Researcher: The starting design is an 88-residue minibinder against CRISPR-associated endoribonuclease Cas2 2 from Moorella thermoacetica.

Target: MILIYDINTEDNDGKRRLVKIMKTSRKYLSHVQKSVFEGDITEGQISLLKKEIMAIVNMKKDFVIIYSLRDGVKLNREILTDTPDPTDNFL

Starting binder: SAREGMRRAMAAFEAALLELASLGLPLVSEPEEYRRLRGRPRTMGAPVFLPDDTPEQRELRRRIARYMRAMFEAMRRDREERERRAAQ

Co-folded model of the target and the binder:
Amino acid sequence: MILIYDINTEDNDGKRRLVKIMKTSRKYLSHVQKSVFEGDITEGQISLLKKEIMAIVNMKKDFVIIYSLRDGVKLNREILTDTPDPTDNFL
Amino acid sequence: SAREGMRRAMAAFEAALLELASLGLPLVSEPEEYRRLRGRPRTMGAPVFLPDDTPEQRELRRRIARYMRAMFEAMRRDREERERRAAQ
Repeated sequence: MILIYDINTEDNDGKRRLVKIMKTSRKYLSHVQKSVFEGDITEGQISLLKKEIMAIVNMKKDFVIIYSLRDGVKLNREILTDTPDPTDNFL
Repeated sequence: SAREGMRRAMAAFEAALLELASLGLPLVSEPEEYRRLRGRPRTMGAPVFLPDDTPEQRELRRRIARYMRAMFEAMRRDREERERRAAQ
């Protein structure tokens, strides 16, 4: 599982959200680089992480993406914030 | 358009992720190796190299970092365009 986010830090609340999401993500995942986390965690831990992230982020200003790799070949994408998935809207 | 740009940027990033995964390689292999890398300043889109990377693997990690930055830049442009249209 890979967690990638881009937090809007134009204001002080955004700077606070960036610190909080980083501390929260470190509880479950390894910090690869700024705003990128990776690890192999259970479905129960994934559910907890998602709930905690959604309590922190601004759905309109921030971007949060989760990638999961199944069987080494299939990449599953989940966008947790208010951003249209480009493959959901082919028209 | 900004939406098509976003789609292409995400596809490029995801293809590079799949290529890394097909080689059985993590972004970070183990916590100990991650600790050695933590001592360095990092920006979004900066590559993370591992000690045993081949030149090909280092190039793949450079592409992943570059494509990730491009993906988020494209996502921001798409959001800006959507907000501008909503204001008309």

How does it sit?

Modeller: All structures and binding effects here are computed, not measured. The binder lays two helices across the target's strands. On the first, Phe13, Leu17 and Leu18 cover a hydrophobic patch of target Ile2, Ile4, Tyr67 and Leu75, while Glu14 pairs with target Arg77. On the second, Met68, Met71, Phe72 and Met75 cover the area around target Ile4, Phe63 and Ile65.

Researcher: Binder Leu17 rests on target Ile2, Tyr67 and Leu75, while Pro26 and Arg42 graze target Glu38 and Lys34 respectively. Does swapping leucine 17 to aspartate, proline 26 to histidine and arginine 42 to tyrosine damage the interface?

Modeller: Yes, predicted binding suffers badly, so the start remains our template, the design we build on. No reliable pose emerges. Putting a charge into a hydrophobic patch is the likeliest cause, though the swaps aren't separated.

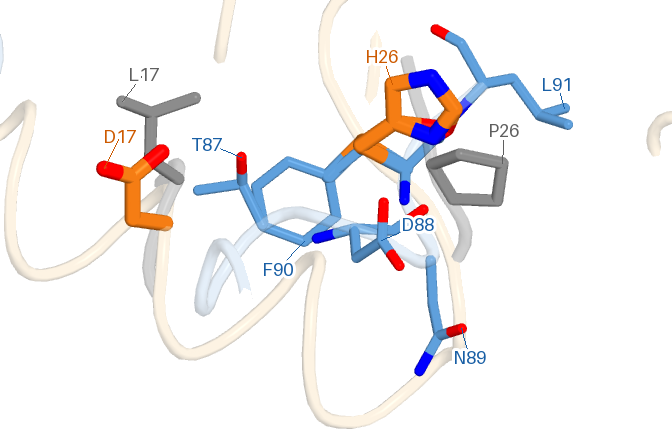
Proline 26 to histidine and leucine 17 to aspartate, with the old binder overlaid on the new pose, old side chains gray, new ones orange and target Thr87 to Leu91 blue. Throughout, dashed lines are the polar contacts of just the one model drawn; the description keeps to bonds found in a majority of the models.

Researcher: Suppose someone swaps leucine 23 to glutamine, arginine 42 to histidine and glycine 45 to serine. The leucine has no stable contact, and the others only brush target Lys34 and Gln33. Is that an upgrade?

Modeller: Yes, a slight predicted upgrade, and this becomes the template. None of the new residues holds the target. Elsewhere, binder Arg3, Arg7 and Met75 reach target Pro84, Phe90 and Thr83, so the benefit may be indirect.

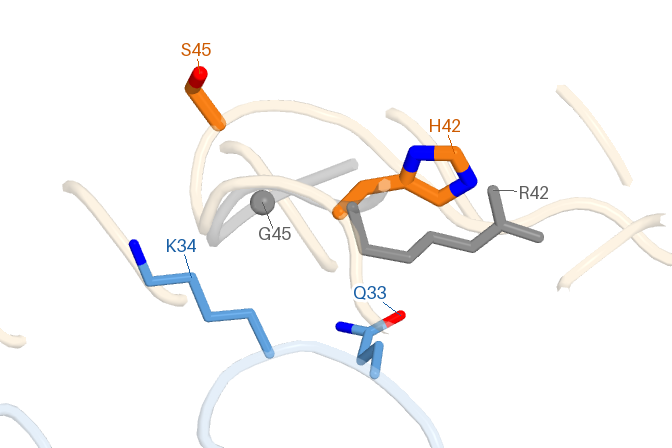
Arginine 42 to histidine and glycine 45 to serine, with target Gln33 and Lys34.

Researcher: Would you keep or drop a variant with proline 41 to arginine, threonine 43 to valine and aspartate 78 to tyrosine? Only the aspartate reaches the target, faintly, at Pro84.

Modeller: Drop it; modelled binding suffers. Binder Tyr78 meets target Thr83, while positions 41 and 43 stay unengaged. The pose shifts, and binder Met6 and Arg7 lose target Thr83 and Pro86. That may be the cost, although binder Arg3 gains hydrogen bonds.

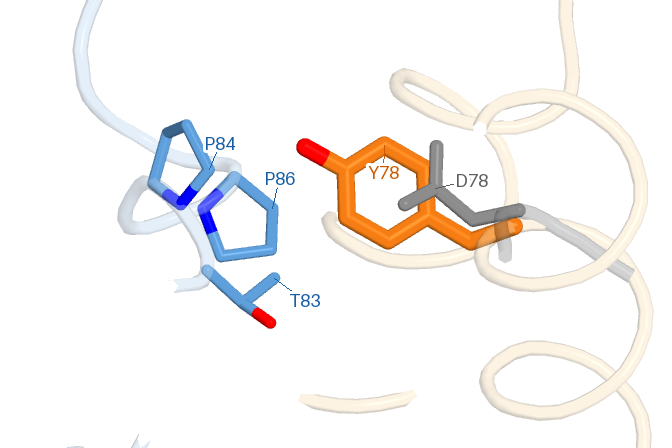
Aspartate 78 to tyrosine, old binder overlaid on the new pose, with target Thr83, Pro84 and Pro86.

Researcher: Binder Met6 lies against target Thr83 and Pro86. Does methionine 6 to alanine, together with proline 41 to arginine and aspartate 78 to tyrosine, reduce affinity?

Modeller: No, predicted affinity rises slightly, making this the template. Binder Ala6 keeps target Pro86, Tyr78 covers target Thr83 and Pro86, and Arg41 stays free. The smaller alanine may give the aromatic ring room on this loop, but no swap is isolated.

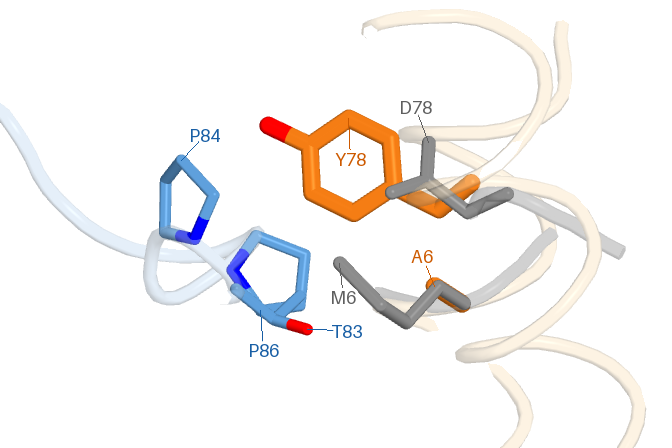
Methionine 6 to alanine and aspartate 78 to tyrosine, with target Thr83, Pro84 and Pro86.

Researcher: Binder His42 now skims target Leu18. Would histidine 42 to arginine count as affinity-maturing?

Modeller: Yes, computed affinity improves, and the template takes it. The arginine has no lasting contact, but binder Arg76 gains a salt bridge to target Asp6, and Tyr78 reaches target Pro84. The swap earns the credit, though its mechanism is unclear.

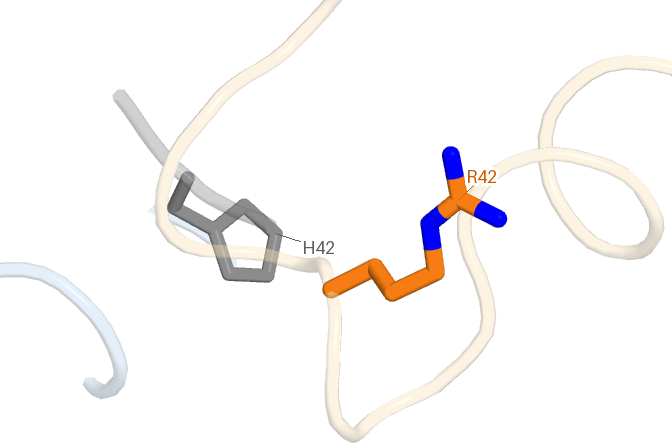
Histidine 42 to arginine, old binder overlaid on the new pose, with no target residue close enough to draw.

Researcher: Binder Thr43 and Pro47 lack steady partners, while Tyr78 sits on target Pro84 and Pro86. Do threonine 43 to tryptophan, proline 47 to glutamine and tyrosine 78 to valine harm the interface?

Modeller: No, binding is predicted to hold, and the template is unchanged. The tryptophan meets target Lys15, the glutamine grazes target Gln33 and Lys34, and the valine retains only target Pro84. Gains and losses may cancel.

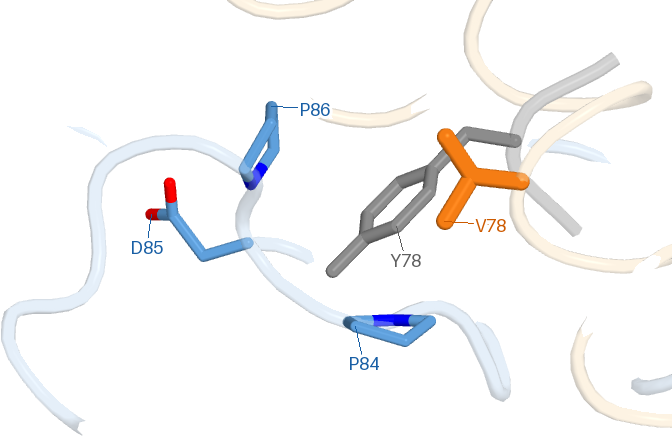
Tyrosine 78 to valine, with target Pro84, Asp85 and Pro86.

Researcher: Binder Val28 touches target Ser30 and His31, Met44 touches target Leu18, and Val48 has no regular partner. Would valine 28 to glutamine, methionine 44 to aspartate and valine 48 to tyrosine be an upgrade?

Modeller: No, more of a wash in the predictions, so the template stays. The aspartate keeps target Leu18 and hydrogen-bonds to target Ser35, and the tyrosine lies on target Gln33 and Lys34. The glutamine lets go, perhaps offsetting those gains.

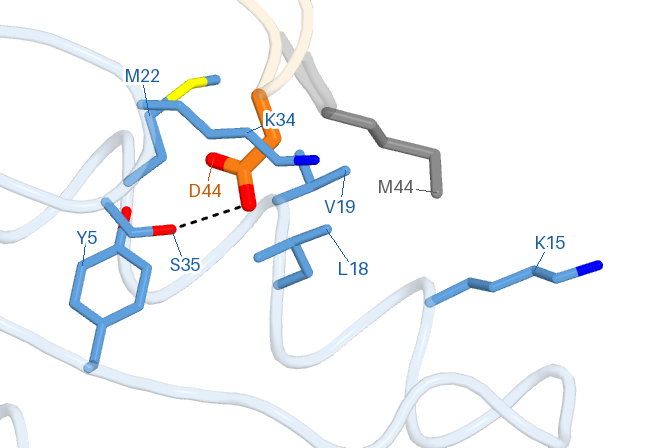
Methionine 44 to aspartate, with target residues including Leu18, Lys34 and Ser35.

Researcher: Would you keep threonine 43 to valine alone, given that the threonine has no stable contact?

Modeller: Either way; predicted binding doesn't shift, and the template retains threonine. The similarly sized valine is just as unengaged, which probably explains it.

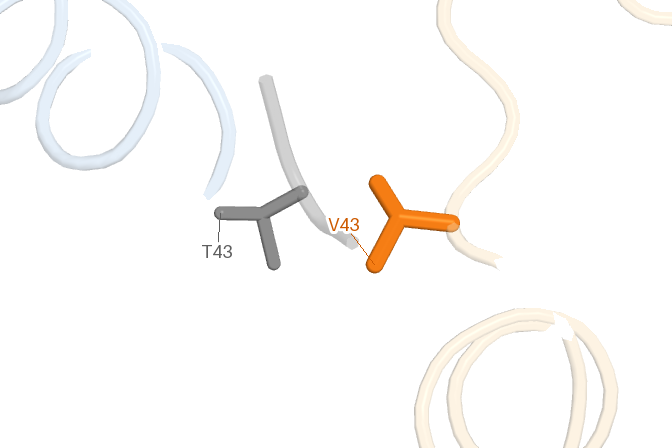
Threonine 43 to valine, old binder overlaid on the new pose, with no target residue near enough to show.

Researcher: Binder Arg3 hydrogen-bonds to the backbone of target Pro86 and Asp88, Met68 touches target Ile4 and Val36, and Met75 touches target Phe63. Do arginine 3 to leucine, methionine 68 to glutamine and methionine 75 to phenylalanine reduce affinity?

Modeller: Yes, predicted affinity falls sharply, and the variant is discarded. The leucine loses those bonds, the glutamine loses target Val36, and the phenylalanine spreads onto target Ile79, Thr83 and Pro86. The pose moves, parting binder Leu17 from target Ile2. Polarity at binder position 68 or bulk at 75 may disturb the fit, as might the lost bonds.

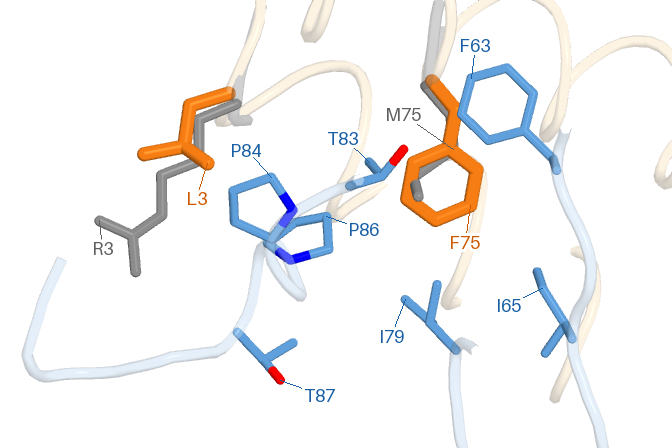
Methionine 75 to phenylalanine and arginine 3 to leucine, with target residues including Phe63, Ile79, Thr83 and Pro86.

Researcher: Binder Leu37 makes no consistent contact. Would leucine 37 to glutamate mature affinity?

Modeller: No, computed affinity stays flat, and the template stands. The glutamate finds no target partner either, so its charge probably matters little.

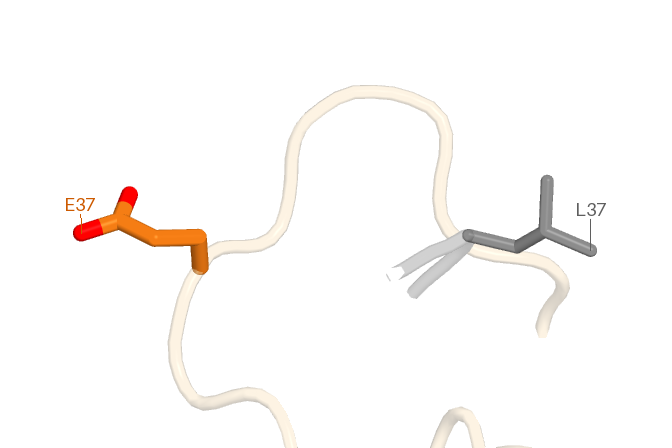
Leucine 37 to glutamate, old binder overlaid on the new pose, with no target residue in drawing range.

Researcher: Do proline 26 to alanine, serine 29 to leucine and arginine 36 to aspartate damage the interface? None of the old residues steadily touches the target.

Modeller: No, they are predicted to benefit binding, and this becomes the template. The alanine meets target Lys34, the leucine brushes target Leu3 and Ile4, and the aspartate stays free. The pose shifts, bringing binder Ala21 onto target Phe37 and binder Tyr34 into a hydrogen bond with target Asp6. That reseating may explain the gain.

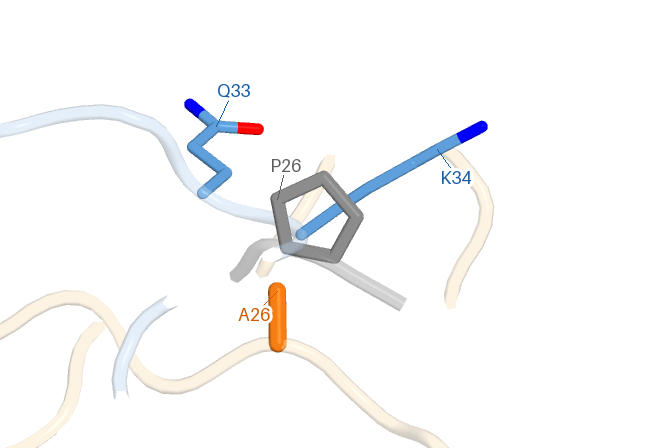
Proline 26 to alanine, with target Gln33 and Lys34.

Researcher: Binder Arg3 still bonds to the target's backbone, Arg7 touches target Thr87, and Met75 spans target Phe63, Thr83 and Pro86. Suppose someone swaps arginine 3 to glutamate, arginine 7 to serine and methionine 75 to valine. An upgrade?

Modeller: No, modelled binding is about level, leaving the template as it is. The glutamate lies against target Pro86 and Phe90, the serine hardly reaches that loop, and the valine keeps target Phe63 and Thr83. A smaller hydrophobic residue seems sufficient at binder position 75.

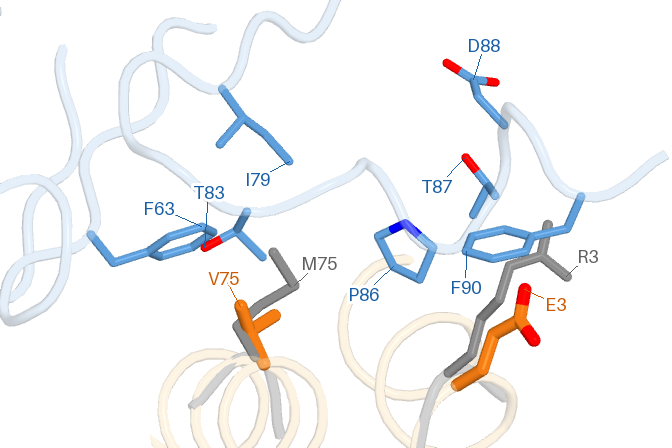
Arginine 3 to glutamate and methionine 75 to valine, with target residues including Phe63, Thr83, Pro86 and Phe90.

Researcher: Binder Ala6 touches target Pro86, Ala26 touches target Lys34, and Arg58 is unengaged. Keep or drop alanine 6 to methionine, alanine 26 to proline and arginine 58 to valine?

Modeller: Either way; expected binding hardly moves, so they aren't carried forward. The methionine adds target Thr83 while binder Tyr78 loses it, the proline skims target Gln33 to Val36, and the valine stays free. Neither alanine appears essential here.

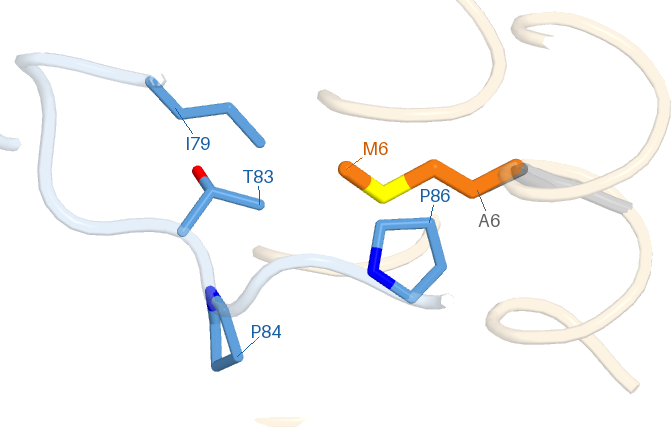
Alanine 6 to methionine, with target Ile79, Thr83, Pro84 and Pro86.

Researcher: Does arginine 3 to leucine alone reduce affinity, given the arginine's bonds to target Pro86 and Asp88?

Modeller: No, predicted affinity is steady, and the template keeps arginine. The leucine still touches target Pro86, and binder Arg7 bonds to that backbone, perhaps compensating. This points to the swaps at 68 or 75 for the earlier sharp fall, although that template was different.

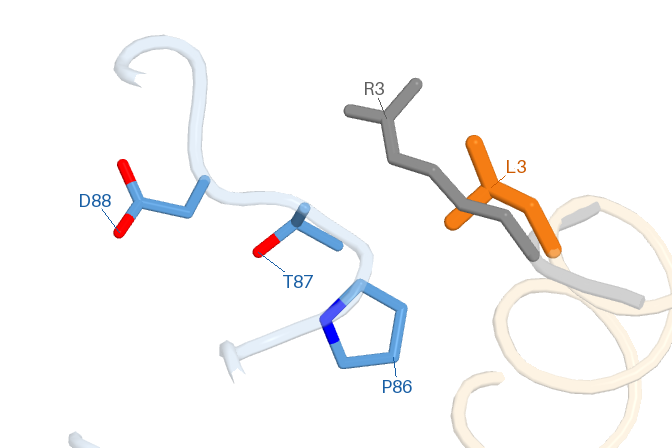
Arginine 3 to leucine, with target Pro86, Thr87 and Asp88.

Researcher: Which design comes out best overall?

Modeller: The current template, predicted to bind far better than the start, with a confidently modelled interface. It carries Ala6, Gln23, Ala26, Leu29, Asp36, Arg41, Ser45 and Tyr78, with Arg42 restored.

Final binder: SAREGARRAMAAFEAALLELASQGLALVLEPEEYRDLRGRRRTMSAPVFLPDDTPEQRELRRRIARYMRAMFEAMRRYREERERRAAQ

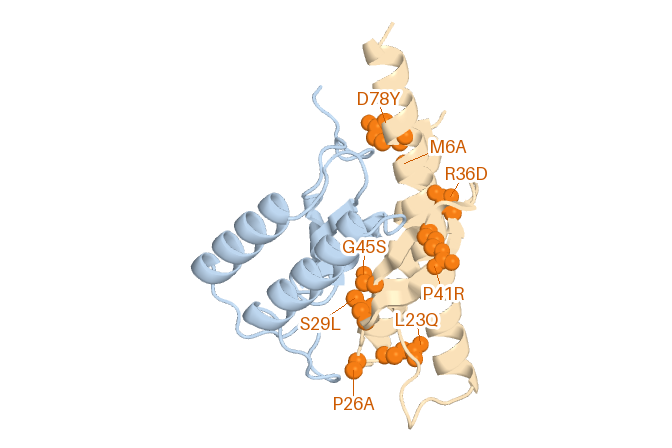
The whole final complex, target pale blue and binder pale orange, with side chains that differ from the start as orange spheres.

Researcher: What does this target want from a binder?

Modeller: The predictions favor hydrophobic cover for its strands: binder Phe13, Leu17 and Leu18 over target Ile2, Ile4, Tyr67 and Leu75, and binder Met71, Phe72 and Met75 over target Phe63 and Ile65. Alongside, binder Glu14 pairs with target Arg77, and Arg79 bonds to the backbone around target Lys60. Most of these are never swapped, so their importance is inferred from contacts.

In the final pose, binder Arg41, Thr43 and Ser45 pair backbones with the target between Tyr5 and Glu10, while binder Arg42 and Tyr34 offer target Asp6 a positive charge and a hydroxyl. The target loop around Pro86 accepts varied side chains at binder positions 3, 6, 7 and 78.

The predictions argue against charge at binder position 17, polarity at 68 and a large ring at 75, though each suspicion rests on combined swaps. They also favor judging the whole pose, since added contacts often bring nothing, while swaps outside the interface can reseat the binder.